The binder covers a largely helical face of a winged helix-turn-helix domain-containing protein from Methanospirillum. Leucines and a methionine lie among polar and charged side chains there, and the footprint extends onto neighbouring strands.

Target: MKKAACSTNCVDSAIPAKIPPEVLKPLMTIGGLEGLSNRIMPRNAVLQNVSLFKALSDPFRIKILSMLSVQPLCVCIIRELLEISDTRLSYHLKKLSSMGLIEGSSQGNWIIYELTDLGAKALSLCSEEKKNIRKK

Starting antibody Fv: VH: QVQLQQSGAELARPGASVKLSCKASGYIPIFDAIQWLKQRPGQGLEWIGAIVPLLDFTKFTQKFKDKATLTADKSSTTAYMQLSSLASEDSAVYYCARTEGLFSPLEYWGQGTTLTVSS VL: QAVVTQESALTTSPGETVTLTCRSSTGAVTDINNANWVQEKPDHLFTGLIGGTSNRVPGVPARFSGSLIGDKAALIITGAQTEDEAIYFCALRIKEIRVFGGGTKLTVL

Predicted complex (target, then binder):
């Protein structure tokens, strides 16, 4: 059983009049609100995680990355599976390409897209632990 | 908005190493990619490479793979480029730029760091 | 090694439209090359103008536009201003690196 840590001011002023004991006891053990503040994720780490999730925060972009993790594809196949307009598909492909997550190449009259090494790293952060997305 | 401050001018001897820095203030872009570029006097730009700190990813133009090493601190606010085995052709102004992705527009630029390599 | 080629110099007058081009030794420039345009003003002041062929960087004047013209990327300045006198670099994504052209010195007389 852990002893609650208590400062001289924890009963007087800083803590609201009613906090459940199952919250208060462990909070006092780590030094109250100040102790809690020192234990949470630093601001810079929070901002880094927000940036990652914003980059991947579109269902069409995630779906495109997932398709390309299976094999390189032409635009026509990607469009068929997504069922979106040419303009919307072009926007997502340009966005993913500018981020460096996919790369296009010309083969005859076709443009073939494939997942880049950076794109594979980005996709592996999704919560599918069984993905052996393109390695190497 | 992002503002970039690069480290001050460097004077080095041939064969030495130097570490240049690039510090950002303001909001760091999504998929923050720090680009490094070289400009010799009276010449154009060369892309050295880039680092994406969040994914521990680096990419270099082949010429610079064994010349440059890119790192960044945990917050990605400061990025570094170390240049090794310095020679006279390494004398140049070096720029950092920050972009939202590896190939996104080169929107934010540092002021440049002048490196002079002389005996 | 891929070579990116730009006009070495162009001259225009205030109010005129001028087009700068960017060619690749590897073939026609398309959207997959993700063309970027950067302006260098005196004292090594670099400013990004365009990325992704045609996407204007926020804050860049509307007179700057990017497109594909034939087999090349193009920067078009519609109604050139005297402050547009600068060196303009293009960069293309080729084999997963950025390859810069030699730059175009634009003179506005």
């Amino acid at each position: 059983m852990k002893k609650a840590a208590c400062s001289t001011n924890c009963v007087d002023s800083a803590i609201p009049a009613k906090i459940p004991p199952e919250v208060l006891k462990p909070l006092m053990t780590i030094g109250g609100l100040e102790g809690l503040s020192n234990r949470i994720m630093p601001r810079n780490a929070v901002l880094q995680n927000v940036s990652l999730f914003k980059a991947l925060s579109d269902p069409f972009r995630i779906k495109i990355l997932s398709m390309l993790s299976v094999q390189p594809l032409c635009v026509c196949i990607i469009r068929e599976l997504l069922e979106i307009s040419d303009t919307r598909l072009s926007y997502h492909l340009k966005k993913l390409s500018s981020m460096g997550l996919i790369e296009g190449s010309s083969q005859g009259n076709w443009i073939i897209y494939e997942l880049t090494d950076l794109g594979a790293k980005a996709l592996s952060l999704c919560s599918e632990e069984k993905k052996n997305i393109r390695k190497k | 908005q992002v503002q970039l401050q690069q480290s001050g001018a460097e004077l080095a001897r041939p064969g030495a190493s130097v570490k240049l820095s690039c510090k950002a203030s303001g909001y760091i872009p999504i998929f923050d990619a720090i680009q490094w570029l070289k400009q010799r006097p009276g010449q154009g730009l060369e892309w050295i490479g880039a680092i994406v700190p969040l994914l521990d990813f680096t990419k270099f133009t082949q010429k610079f793979k064994d010349k440059a090493t890119l790192t960044a601190d945990k917050s990605s606010t400061t990025a570094y480029m170390q240049l090794s085995s310095l020679a006279s052709e390494d004398s140049a102004v070096y720029y950092c730029a920050r972009t939202e992705g590896l190939f996104s527009p080169l929107e934010y630029w540092g002021q440049g760091t002048t490196l002079t390599v002389s005996s | 090694q891929a070579v990116v080629t730009q006009e070495s110099a162009l001259t225009t007058s205030p109010g005129e439209t001028v087009t700068l081009t960017c060619r690749s030794s590897t073939g026609a420039v398309t959207d997959i090359n993700n063309a970027n345009w950067v302006q260098e003003k005196p004292d090594h002041l670099f400013t990004g103008l365009i990325g992704g062929t045609s996407n204007r960087v926020p804050g860049v004047p509307a007179r700057f536009s990017g497109s594909l013209i034939g087999d090349k990327a193009a920067l078009i300045i519609t109604g050139a201003q005297t402050e547009d006198e600068a060196i303009y670099f293009c960069a293309l994504r080729i084999k997963e690196i950025r390859v810069f052209g030699g730059g175009t010195k634009l003179t506005v007389l």

Binder residues carry HC or LC for the heavy or light chain, target residues have no prefix, and numbering runs sequentially along each chain. All structures and binding effects here are computed, not measured, and may be mistaken. Each variant is made from the best design so far, the reference.

## Variant 1: HC F103A, LC R93K

HC Phe103 rests on Gly100 and pairs its backbone with that of Ser98. LC Arg93 hydrogen-bonds to Ser97 and the Ile102 backbone, and lies against Glu103. Together, HC F103A and LC R93K probably impair binding.

No reliable pose emerges. Alanine lacks the ring and lysine cannot reproduce arginine's spread of hydrogen bonds, so either edit could be responsible.

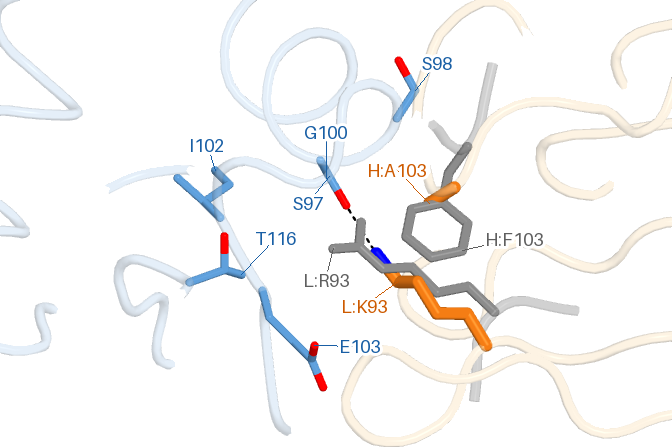
LC R93K and HC F103A near Ser97, Ser98, Gly100 and Ile102, with old side chains gray, new ones orange and target residues blue. Only one of the repeated predictions is pictured each time, with dashes for its possible hydrogen bonds; only those that persist from model to model count as bonds in the text.

## Variant 2: LC I32K, LC R93A

Consider LC I32K, where the CDR-L1 isoleucine covers Gly104, Ser105 and Ile111, with LC R93A, where the arginine bonds to Ser97 and Ile102. Relative to the reference, predicted affinity is lowered.

The binder's placement is uncertain. Putting charge on a nonpolar contact and deleting hydrogen-bond donors are both plausible costs.

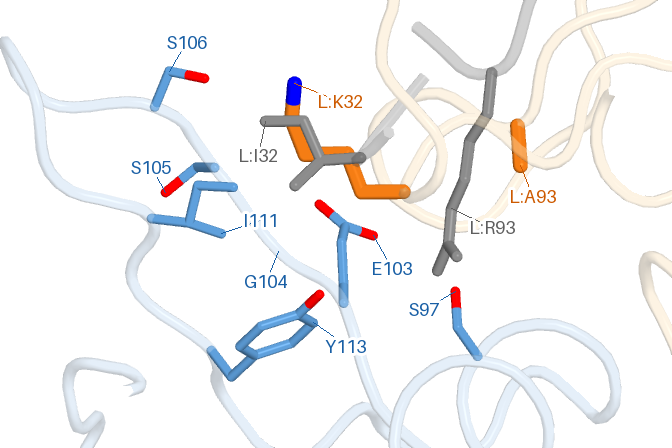
LC I32K and LC R93A near Ser97, Gly104, Ser105 and Ile111.

## Variant 3: HC D32L, HC S104E

HC Asp32 in CDR-H1 has no steady partner, while HC Ser104 in CDR-H3 hydrogen-bonds to the Ser98 backbone. Here's what HC D32L and HC S104E do to this binder: they raise its predicted affinity. Both are carried forward.

The glutamate keeps the backbone pairing, bonds to Ser98 and forms a salt bridge with Lys95, while the leucine only grazes Gln48. Hydrogen bonds from HC Leu55 to Lys121 and HC Ser76 to Gln48 disappear. The salt bridge is a tempting explanation, but neither edit is tested alone.

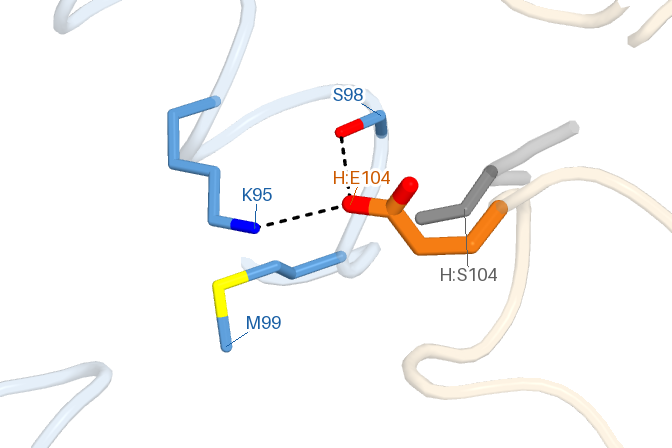
HC S104E beside Lys95, Ser98 and Met99.

## Variant 4: HC G101F

HC Gly101 in CDR-H3 scarcely reaches Ser98 and Met99. Introducing HC G101F raises the binder's computed affinity, and this becomes the reference.

The ring settles against Leu52, Ala55 and Met99, probably burying a hydrophobic patch that glycine leaves open. Nearby, HC Leu32 replaces HC Phe31 against Leu52.

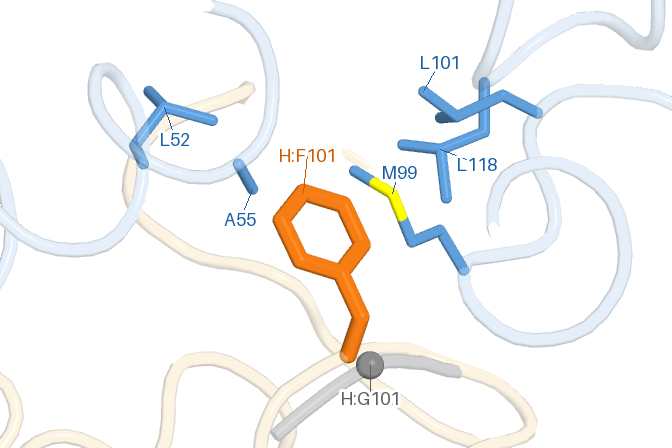
HC G101F among Leu52, Ala55 and Met99.

## Variant 5: HC L55K, LC R93N

HC Leu55 in CDR-H2 nestles among Leu52, Leu118, Ala122 and Leu125, and LC Arg93 still bonds to Ser97 and Ile102. HC L55K with LC R93N probably impairs binding severely.

The complex cannot be modelled with confidence. Lysine would bring charge into a hydrophobic cluster, and asparagine is likely too short to reach the arginine's partners.

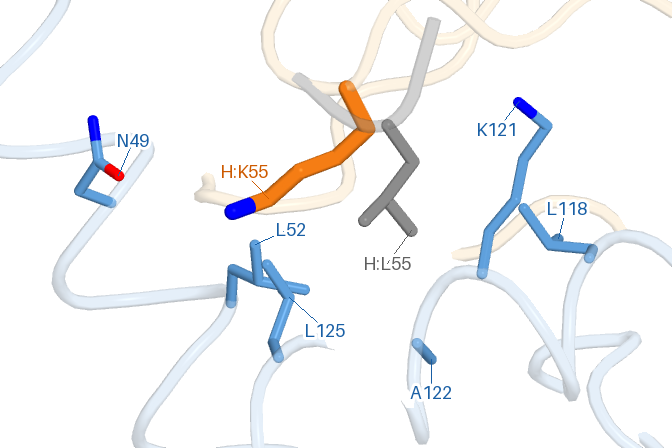
HC L55K laid onto the reference pose, near Leu52, Leu118, Ala122 and Leu125.

## Variant 6: HC F103Q, LC K95E

Consider HC F103Q, replacing the ring over Ser98 and Gly100, and LC K95E, reversing a charge that just brushes Glu103. Predicted affinity falls far below that of the reference.

There is no dependable pose to inspect. Lost aromatic packing, repulsion from Glu103, or both could account for the drop.

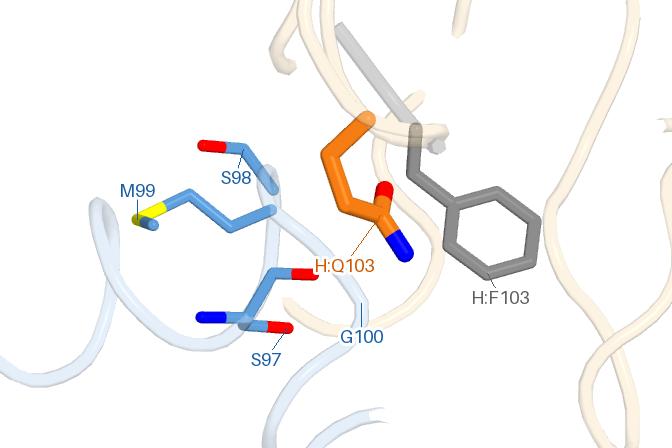
HC F103Q laid onto the reference pose, near Ser98 and Gly100.

## Variant 7: HC L32F

HC Leu32 lies against Gln48 and Leu52. Here's what HC L32F does: it lowers the modelled affinity.

The ring keeps both partners and adds Ser51, but HC Phe101 loses Leu52. The two aromatics may be competing for limited room on this helix.

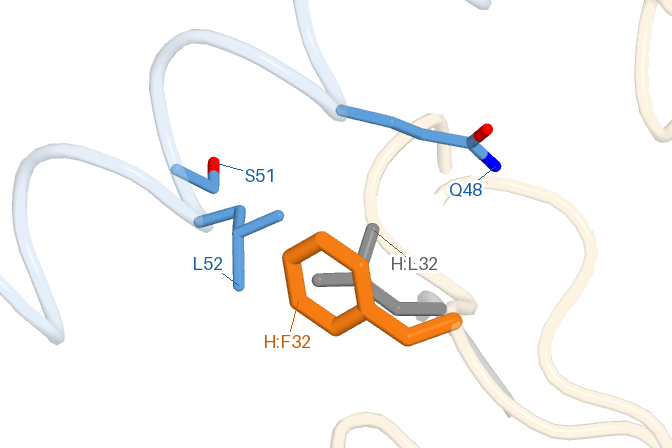
HC L32F beside Gln48, Ser51 and Leu52.

## Variant 8: HC D56E

HC Asp56 hydrogen-bonds to Lys121 through its own backbone. Introducing HC D56E keeps predicted affinity about the same, so the reference stands.

The glutamate makes only glancing contact with Lys121. The charge is preserved, and the backbone bond apparently contributes little.

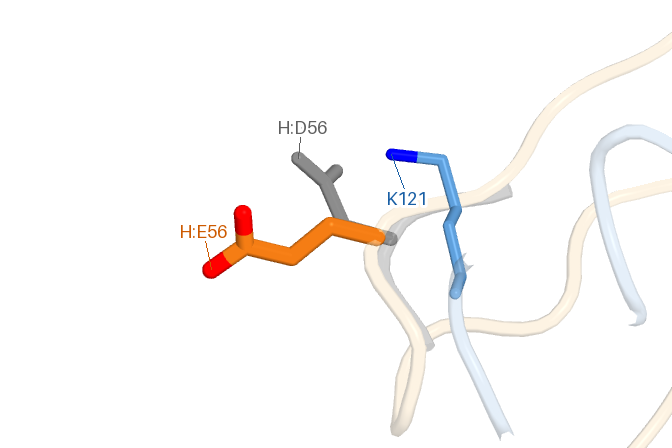
HC D56E beside Lys121.

## Variant 9: HC F57V

HC Phe57 in CDR-H2 spans Asp117, Leu118 and Lys121. HC F57V probably weakens binding greatly.

The variant has no well-defined pose. A short, branched valine presumably cannot cover the stretch of helix that the flat ring does.

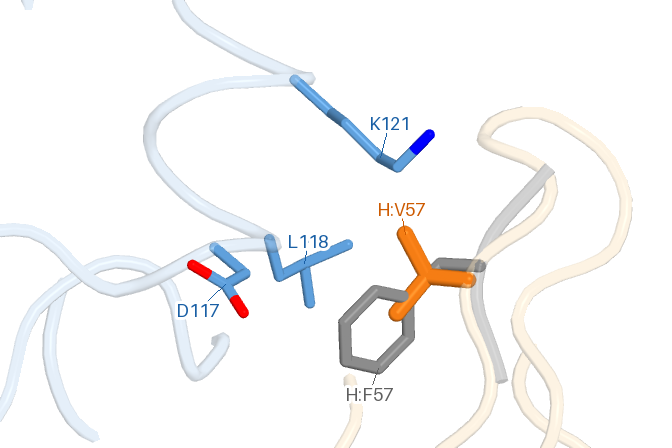
HC F57V laid onto the reference pose, near Asp117, Leu118 and Lys121.

## Variant 10: HC F57Y, LC N34H

Consider HC F57Y, adding a hydroxyl to the ring on Asp117, Leu118 and Lys121, with LC N34H, where the CDR-L1 asparagine hardly reaches Ser98. Relative to the reference, predicted affinity is raised, and both edits are kept.

Tyrosine retains the ring's partners. Histidine hydrogen-bonds to Ser97 and leans on both Ser97 and Ser98, although HC Leu102 and HC Glu104 lose their hydrogen bonds to Met99 and Ser98, respectively. The new contacts are the histidine's, but the gain can only be assigned to the pair.

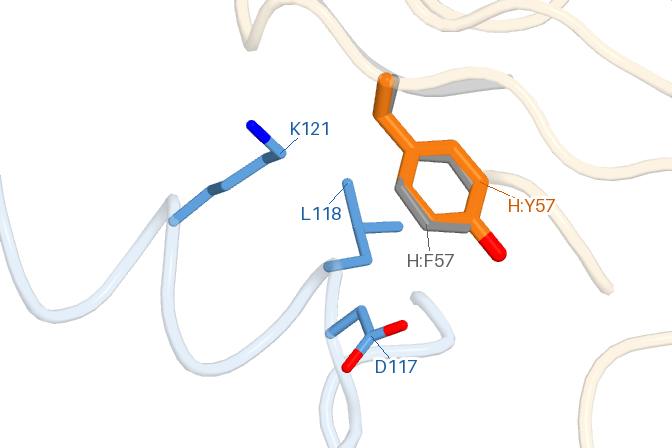
HC F57Y beside Asp117, Leu118 and Lys121.

## Variant 11: HC E104D

In this reference, HC Glu104 only skims Lys95 and Ser98. Here's what HC E104D does: it leaves computed affinity essentially unchanged, and glutamate stays.

Aspartate just brushes Ser98. With the earlier salt bridge already absent, there is probably little to lose by shortening the side chain.

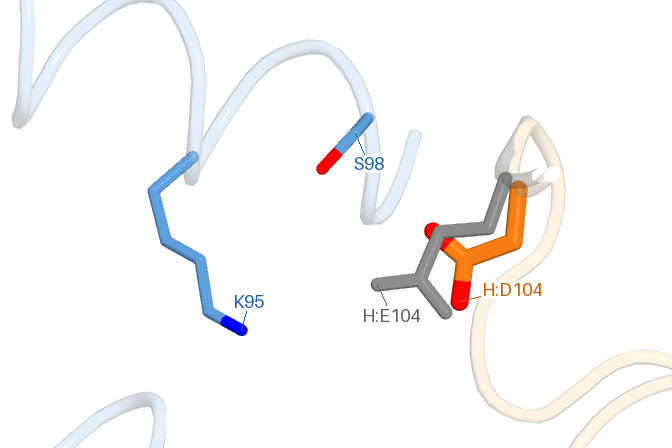
HC E104D beside Lys95 and Ser98.

## Variant 12: HC L54F, HC F101G

HC Leu54 in CDR-H2 contacts Gln48, Asn49 and Leu52, and HC Phe101 covers Leu52, Ala55 and Met99. Introducing HC L54F and HC F101G sharply lowers expected affinity.

HC Phe54 keeps only Gln48, the glycine scarcely meets Ser98 and Met99, and the CDR-H1 contacts rearrange. Undoing the favorable edit of variant 4 likely hurts, and the new ring may add to the loss.

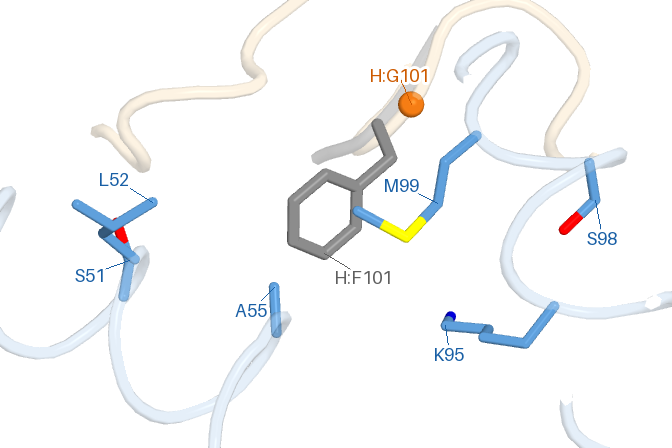
HC F101G near Leu52, Ala55, Ser98 and Met99.

## Variant 13: LC H34D

LC His34 hydrogen-bonds to Ser97 and rests against it and Ser98. LC H34D probably impairs binding.

Aspartate makes only faint contact with Ser97. HC Glu104 regains a bond to Ser98, but heavy-chain contacts with Asn44 and Gln48 are lost. The imidazole's reach and flat surface seem to suit these serines better than a short carboxylate.

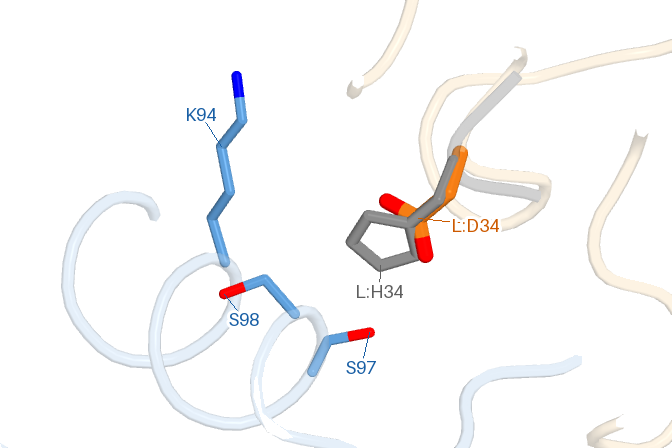
LC H34D near Lys94, Ser97 and Ser98.

## Variant 14: HC L54Y, HC F101I

Consider HC L54Y, replacing the leucine on Gln48, Asn49 and Leu52, with HC F101I, replacing the ring on Leu52, Ala55 and Met99. Modelled affinity is much lower than the reference's.

No trustworthy pose results. Both edits reshape the packing around Leu52, which suggests that fit matters here as well as hydrophobicity.

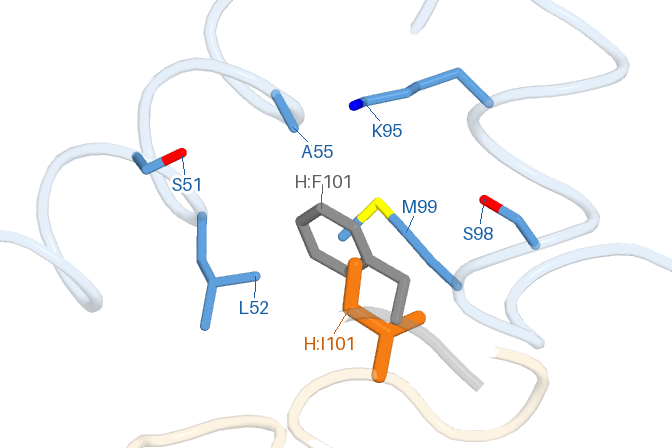
HC F101I near Leu52, Ala55 and Met99.

## Variant 15: HC L54Y

HC Leu54, against Gln48, Asn49 and Leu52, now changes alone. Here's what HC L54Y does: it lowers predicted affinity.

Tyrosine contacts and hydrogen-bonds to Gln48 but gives up Asn49 and Leu52, and HC Leu55 also loses Leu52. The new bond apparently does not repay the lost packing. The drop is smaller than in variant 14, implying that HC F101I adds its own cost there.

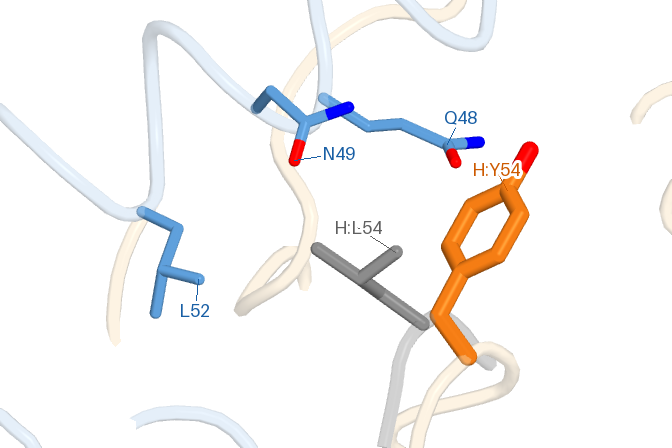
HC L54Y beside Gln48, Asn49 and Leu52.

## Variant 16: HC L55F

HC Leu55 touches Leu52, Leu118, Lys121, Ala122 and Leu125. Introducing HC L55F lowers the binder's computed affinity.

The ring keeps all those neighbours, but HC Leu102 leaves Leu118, and hydrogen bonds to Lys121 and Asn44 vanish, while the light chain gains contact with Lys94 and Ile111. The extra bulk may tilt the binder into a poorer fit.

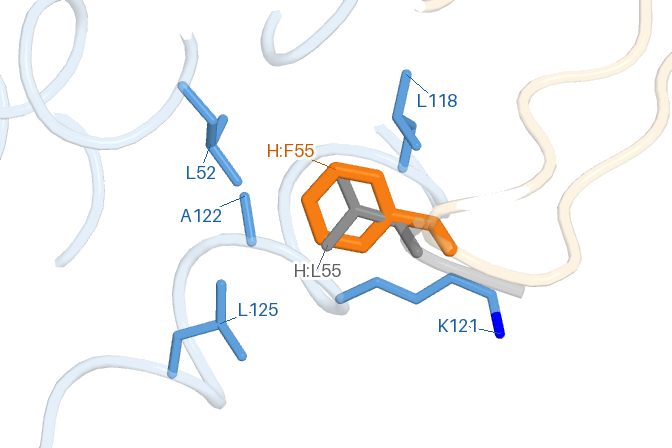
HC L55F among Leu52, Leu118, Ala122 and Leu125.

## Variant 17: HC L102H, LC R93W

HC Leu102 sits on Leu118, while LC Arg93 bonds to Ser97 and Ile102 and touches Glu103. HC L102H with LC R93W probably impairs binding by a wide margin.

The pose is unresolved. Histidine would make a hydrophobic contact more polar, and bulky tryptophan is unlikely to replace the arginine's hydrogen bonds, but their effects cannot be separated.

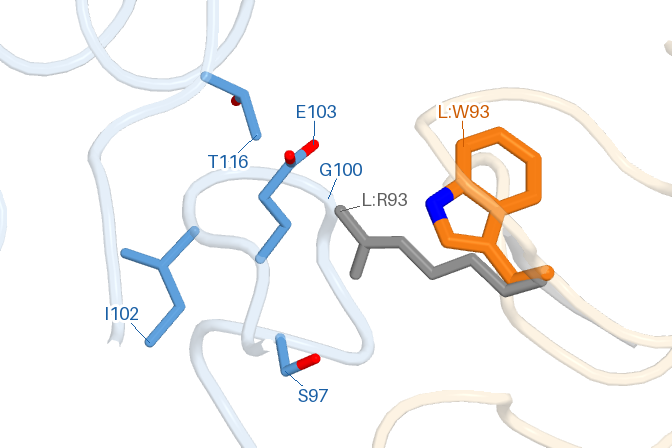
LC R93W laid onto the reference pose, near Ser97, Ile102 and Glu103.

## The final design

The best design is variant 10, carrying HC D32L, HC F57Y, HC G101F, HC S104E and LC N34H. It is predicted to bind far better than the start, with a confidently modelled interface.

Final Fv: VH: QVQLQQSGAELARPGASVKLSCKASGYIPIFLAIQWLKQRPGQGLEWIGAIVPLLDYTKFTQKFKDKATLTADKSSTTAYMQLSSLASEDSAVYYCARTEFLFEPLEYWGQGTTLTVSS VL: QAVVTQESALTTSPGETVTLTCRSSTGAVTDINHANWVQEKPDHLFTGLIGGTSNRVPGVPARFSGSLIGDKAALIITGAQTEDEAIYFCALRIKEIRVFGGGTKLTVL

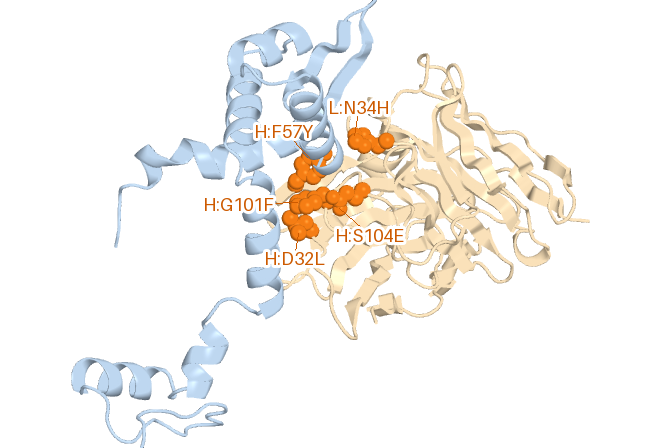
The final complex, with the target pale blue, the binder pale orange and side chains that differ from the start as orange spheres.

## What this target wants

The predictions favor closely fitted hydrophobic side chains around Leu52 and Leu118: phenylalanine at HC 101 over Leu52, Ala55 and Met99, an aromatic ring at HC 57 along Asp117, Leu118 and Lys121, and leucines at HC 32, 54 and 55. A ring tried alone at any of those leucines lowers predicted affinity, even when it adds a contact.

Around Ser97 and Ser98, they favor hydrogen-bonding side chains with enough reach, such as histidine over aspartate at LC 34. LC Arg93, HC Leu102 and HC Phe103 look worth keeping, though each is changed only alongside another edit. Either acidic residue serves at HC 56 and HC 104.

The predictions argue against enlarging the fitted leucines or shrinking the aromatics and, less directly, against putting charge at HC 55 or removing the hydrogen bonds of LC Arg93.